Client: The target is a LytR/CpsA/Psr regulator C-terminal domain-containing protein from Gemmatimonadota.

Target sequence: MRRVALAVITLAVGAAGVWWTWQRLAADQSEFPIPGEGDHVAVEVLNATGIDGLARAITRQLRHRGIDVVYFGTAPTDTLQTTIIAVRGADTAVAGRVRDALGVGRIVIDQDPRLLLDASVLLGRDAAPTGHFSP

Starting nanobody, numbered sequentially: EVQLQESGGGLVQAGGSLRLSCAASGSISNYNVLGWYRQAPGKQREVVAVIASNDRTRYVDSVKGRFTISRDNAKNTVYLQMNSLKPEDTAVYYCNVRKSFSSPEGEWGKGTLVTVSS

Predicted complex (target, then binder):
């Protein structure tokens, strides 16, 4: 356990150094691919857990699955247990695509077309990976 | 709390261009979603464009390719470049800033009138 934890910490420190350099050299969101406009899903990702780096890590995961994360940041609360996927736009089926890409989440309908957004993802603790975590 | 003042509206012929500015009384870098909205007479206020703190932008379909939202954090100003204007773009234009897409409505400007004549 202690030797595995030290190995994880050493790898994390090395990865953090590279990641920090890349973050400084590139705009946070602009290096990730943007899905095609006609059928992409646009979401925000908010960390409601207090786990440092979770929103950025989940954003990377969602973007690899073709979801356009237009903003990620911190939610006002940090105690959420179950991830919430709130449908914001008219297309309620979009939340299923987000949940499939994320692997967790309870879907709620809370539409506001003025947001120009398909969904808000409020990350709960169920979205945190077990084992190694690279933000 | 920040106060917002729009400017740059006016009368323009169809096909013309205008650039709207929204000057903030303080730093806008603390707000993560900035946007332009419009309200035509007898209609509800509708979203036109939003820009997130990472400079990602979204537009309502009716203005895509014609309007560009931008910001200058050093000047605490949000811009809307409006090209190829149409009579249906006639409205009072408002800027808005808020903490996130899901936050309660943030701070609103007082609006600037844009009139597009045919």
């Amino acid at each position: 356990m202690r030797r595995v934890a030290l190995a994880v910490i050493t790898l994390a420190v090395g990865a953090a150094g590279v990641w920090w350099t890349w973050q400084r050299l590139a705009a946070d969101q602009s290096e990730f691919p943007i899905p095609g406009e006609g059928d992409h899903v646009a979401v925000e990702v908010l960390n409601a857990t207090g786990i440092d780096g979770l929103a950025r890590a989940i954003t990377r995961q969602l973007r690899h699955r073709g979801i356009d994360v237009v903003y990620f940041g911190t939610a006002p609360t940090d105690t959420l247990q179950t991830t919430i996927i709130a449908v914001r736009g008219a297309d309620t089926a979009v939340a299923g695509r987000v949940r499939d890409a994320l692997g967790v989440g309870r879907i709620v309908i809370d539409q506001d077309p003025r947001l120009l957004l398909d969904a808000s993802v409020l990350l709960g603790r169920d979205a945190a990976p077990t084992g190694h975590f690279s933000p | 709390e920040v106060q917002l003042q729009e400017s740059g509206g006016g009368l323009v012929q169809a096909g013309g261009s205008l650039r709207l500015s929204c000057a903030a009384s303080g730093s806008i870098s603390n707000y993560n979603v900035l946007g332009w909205y419009r309200q035509a007479p007898g209609k509800q206020r509708e979203v036109v464009a939003v820009i997130a703190s990472n400079d990602r932008t979204r537009y309502v379909d009716s203005v895509k390719g014609r309007f560009t939202i931008s910001r200058d954090n050093a000047k605490n100003t949000v811009y809307l470049q409006m090209n190829s204007l149409k009579p249906e773009d006639t409205a009072v234009y408002y800027c808005n800033v808020r903490k996130s897409f899901s936050s309660p409505e943030g701070e609103w400007g007082k609006g600037t009138l844009v009139t597009v004549s045919s």

Consultant: Every structure and outcome here is a computed prediction, with no binding measurements behind it.

Client: What does F101→R in the binder's CDR3 do?

Consultant: Predicted affinity falls, so the starting design remains the reference. F101 lies against target E44, V70, Y71, L115 and L117, and its backbone hydrogen-bonds to E44. Arginine leaves no reliable pose, perhaps because a charged tip suits this largely nonpolar patch poorly.

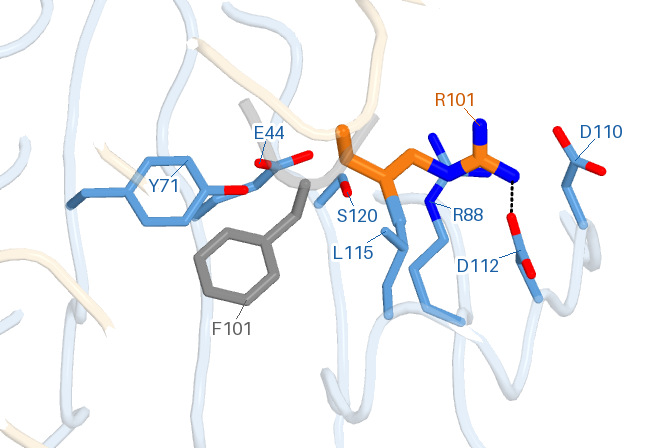
F101→R near target E44, Y71 and L115, with the old side chain gray, the new one orange and target residues blue. Throughout, dashed lines are the polar contacts of just the one model drawn; some don't hold up in repeat predictions, and the text doesn't count them.

Client: And K99→T with F101→P, both in CDR3?

Consultant: The pair lowers predicted affinity and is dropped. Binder K99 only grazes target Y71, and the new design cannot be placed with confidence. Proline lacks both an aromatic ring and a backbone NH, making it the likelier cause, but the effects are not separated.

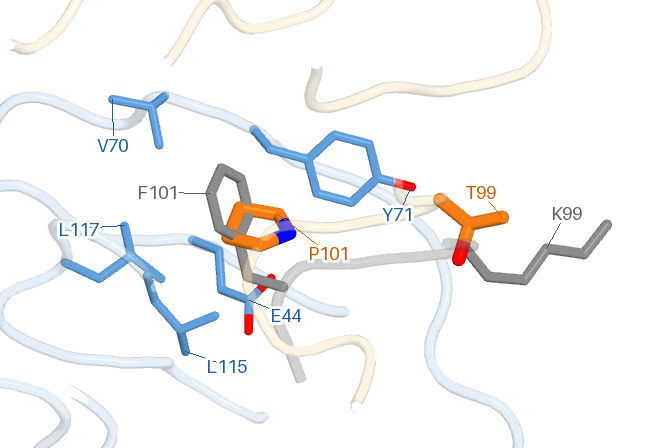
K99→T and F101→P beside target E44, V70 and Y71.

Client: How about N32→D in CDR1 with R98→V in CDR3?

Consultant: Predicted affinity falls sharply, and neither is kept. Binder N32 rests against target Y71 and hydrogen-bonds to it, while binder R98 just brushes target R114 and L115. The new pose is uncertain. Aspartate may disturb the Y71 contact, or valine may alter the loop.

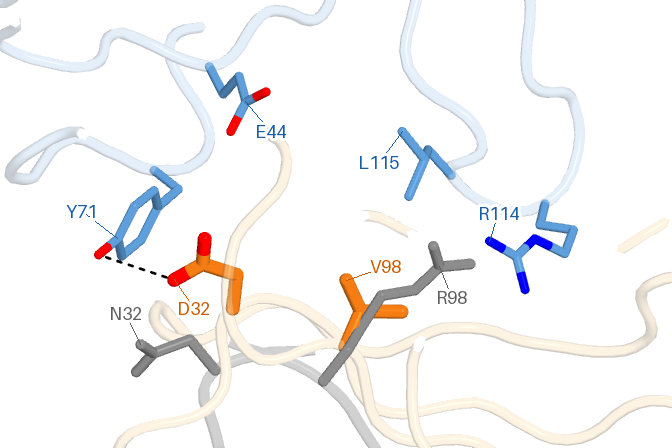
N32→D and R98→V with target E44, Y71, R114 and L115.

Client: What happens with N54→Q in CDR2?

Consultant: Predicted affinity rises, and this design becomes the reference. Asparagine skims target Q29, R63 and V70; glutamine, one carbon longer, skims only R63. Elsewhere, binder R58 gains contact with target A42. These small changes do not clearly explain the improvement.

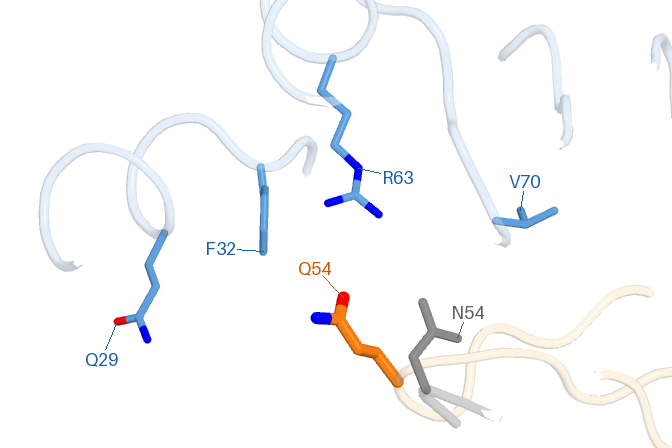
N54→Q near target Q29, R63 and V70.

Client: What about S100→F in CDR3?

Consultant: It brings a large rise in predicted affinity and joins Q54 in the reference. Serine touches target Y71, whereas phenylalanine also reaches L46 and P76. Covering this hydrophobic surface probably outweighs the losses nearby: binder F101 leaves target L115, and binder S102 gives up hydrogen bonds to target R88 and S120.

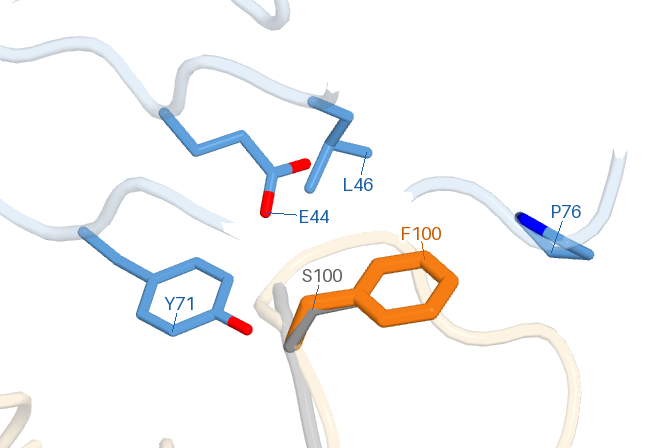
S100→F with target L46, Y71 and P76.

Client: How does S102→D, in the same loop, fare?

Consultant: Predicted affinity falls steeply, so serine stays. Aspartate keeps the backbone hydrogen bond to target E44 but loses the side-chain one. It forms a salt bridge with target R88 and touches L115, yet sits near the negative D112. Repulsion and the lost bond may outweigh these gains, along with new CDR2 contacts to target V70.

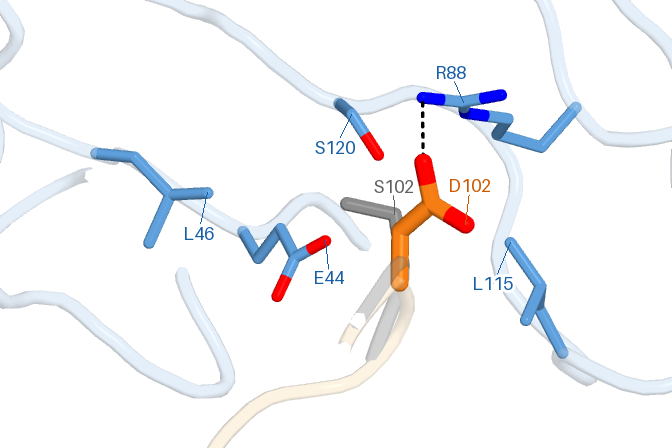
S102→D among target E44, R88 and L115.

Client: And F100→V in CDR3?

Consultant: Predicted affinity falls far below the reference, which keeps F100. The ring spans target L46, Y71 and P76, while valine yields no dependable pose. Valine is hydrophobic but short, like the original serine, which suggests that reach matters here.

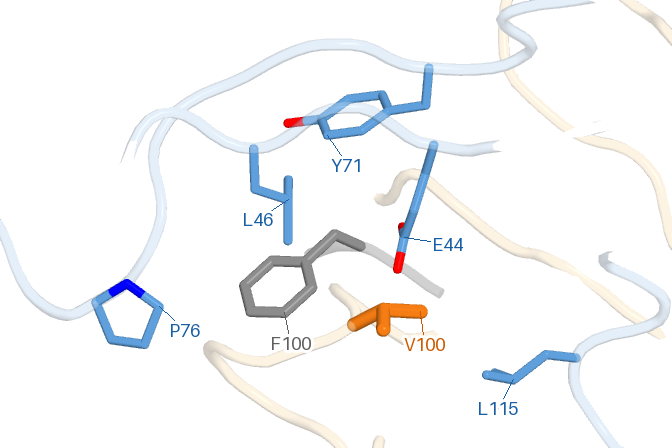
F100→V beside target L46, Y71 and P76.

Client: What does S102→R do in that loop?

Consultant: The fall in predicted affinity is large, and arginine is dropped. It forms salt bridges with target D110 and D112 and touches L115, but presses against the positive R88. Like aspartate, it keeps only the backbone bond to target E44. Since both charges fare badly, serine's small size and hydroxyl bond to E44 seem to be what counts.

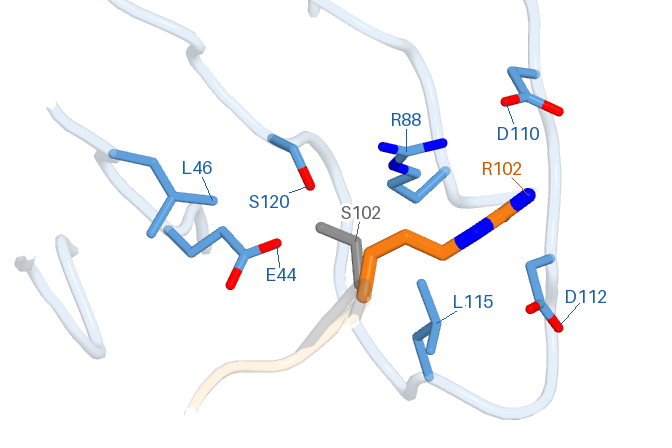
S102→R with target E44, R88, D110 and D112.

Client: How about F101→M in CDR3?

Consultant: Predicted affinity falls markedly, leaving the reference unchanged. Methionine retains the backbone bond to target E44 and the packing against E44, V70 and L117, but loses Y71. Binder A52 and R58 gain contact with target V70. A flexible chain apparently cannot stand in for a flat ring beside Y71.

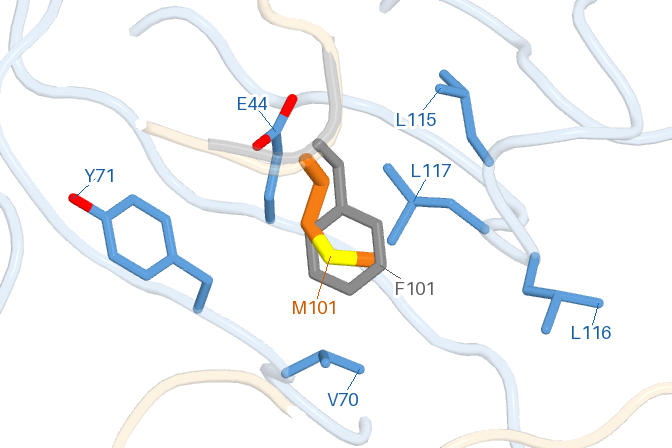
F101→M among target E44, V70, Y71 and L117.

Client: What comes of R56→D in CDR2?

Consultant: Predicted affinity falls a long way, so R56 is retained. Arginine, although near the positive target R63, forms a salt bridge with D68 and hydrogen-bonds to the V69 backbone. Aspartate touches target V70 but loses those bonds and puts a negative charge near D68, probably turning attraction into repulsion.

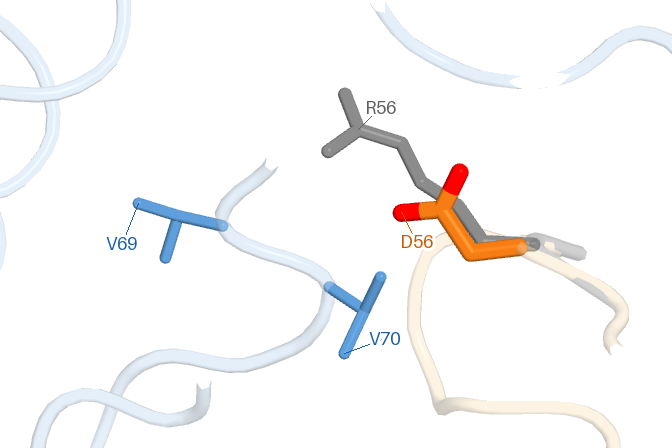
R56→D near target V69 and V70, with the old binder overlaid on the new pose.

Client: And R58→L, also in CDR2?

Consultant: Predicted affinity is about level, and the reference stands. Arginine lies against target A42 and L116 and hydrogen-bonds to the L116 backbone. Leucine contacts target V70 and L116, while binder V50 loses its contact with L116. Arginine's charge and hydrogen bond therefore look dispensable.

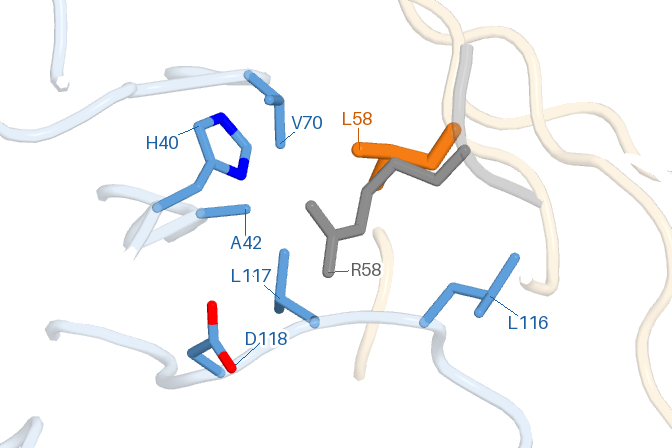
R58→L with target A42, V70 and L116.

Client: What about R58→F?

Consultant: This replacement sends predicted affinity sharply down and is discarded. Like leucine, phenylalanine contacts target V70 and L116 without the backbone bond, so those contacts do not explain the difference. The binder shifts, however, and its R56 moves away from target R63. The rigid ring may not fit the earlier arrangement.

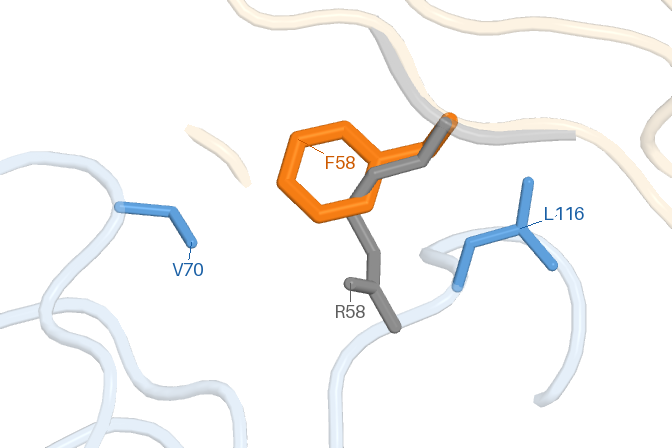
R58→F beside target V70 and L116, with the old binder overlaid on the new pose.

Client: How does F101→E in CDR3 turn out?

Consultant: Predicted affinity falls heavily, so it is not adopted. No trustworthy pose emerges. Glutamate removes the ring that meets target V70, Y71 and L117 and would bring a negative charge toward target E44, both plausible costs.

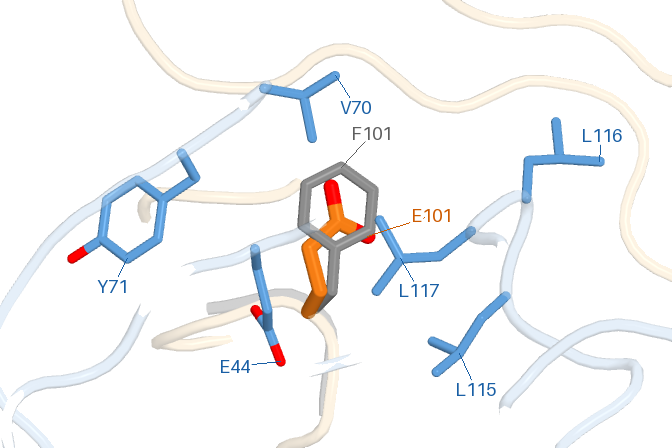
F101→E near target E44, V70, Y71 and L117.

Client: What about A52→S in CDR2 with F101→Y in CDR3?

Consultant: Together they raise predicted affinity, and both enter the reference. Alanine hardly reaches target V70, whereas serine hydrogen-bonds to its backbone. Tyrosine preserves phenylalanine's contacts with target E44, V70, Y71 and L117. Binder Q54 also settles against target Y71 and F72 and bonds to the F72 backbone. A closer fit along this stretch may explain the gain, but neither replacement can be credited alone.

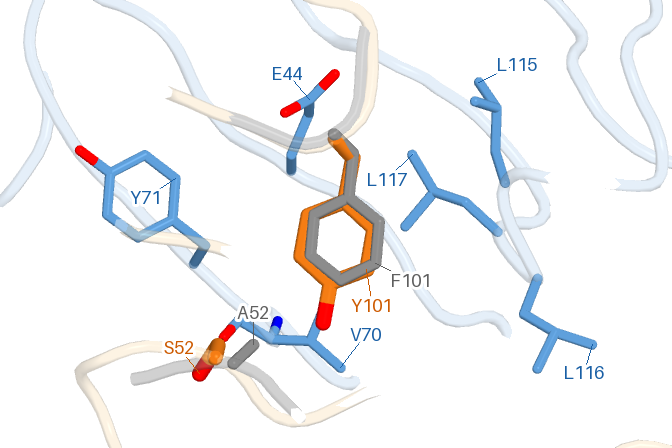
A52→S and F101→Y with target E44, V70, Y71 and L117.

Client: And R58→Q in CDR2?

Consultant: Predicted affinity is essentially unchanged, so the reference keeps arginine. Glutamine gives up target A42 and the bond to the L116 backbone, but lies against V70 and L116, as leucine does. This position seems to accept quite varied nonaromatic side chains.

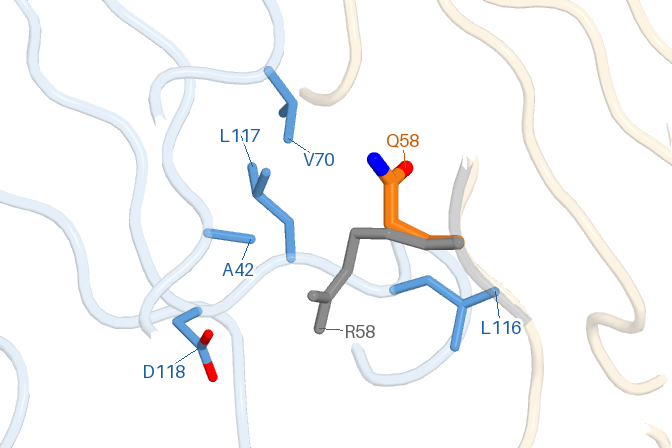
R58→Q near target A42, V70 and L116.

Client: Which design is best overall?

Consultant: The one carrying A52→S, N54→Q, S100→F and F101→Y, whose predicted affinity is far above the start and whose interface is modelled with confidence.

Its sequence: EVQLQESGGGLVQAGGSLRLSCAASGSISNYNVLGWYRQAPGKQREVVAVISSQDRTRYVDSVKGRFTISRDNAKNTVYLQMNSLKPEDTAVYYCNVRKFYSSPEGEWGKGTLVTVSS

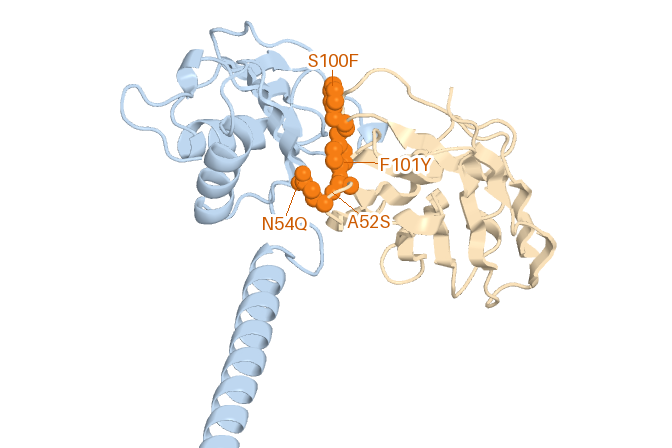
The whole final complex, with the target pale blue, the binder pale orange and side chains that differ from the start as orange spheres.

Client: What does this target want from a binder?

Consultant: The predictions favor aromatic rings at binder positions 100 and 101, both meeting target Y71, with one reaching L46 and P76 and the other V70 and L117. Beside them, they favor a small serine at 102 that hydrogen-bonds to target E44.

In CDR2, they favor a positive side chain at 56 facing target D68, and the best design has polar S52 and Q54 bonding to the target backbone at V70 and F72. Position 58 accepts arginine, leucine or glutamine against target L116. Binder N32 meets target Y71, and binder V47 and V50 cover target L116, though their individual importance is untested.

The predictions argue against short side chains at 100, charged residues or methionine at 101 (and probably proline), either charge at 102, aspartate at 56 and phenylalanine at 58.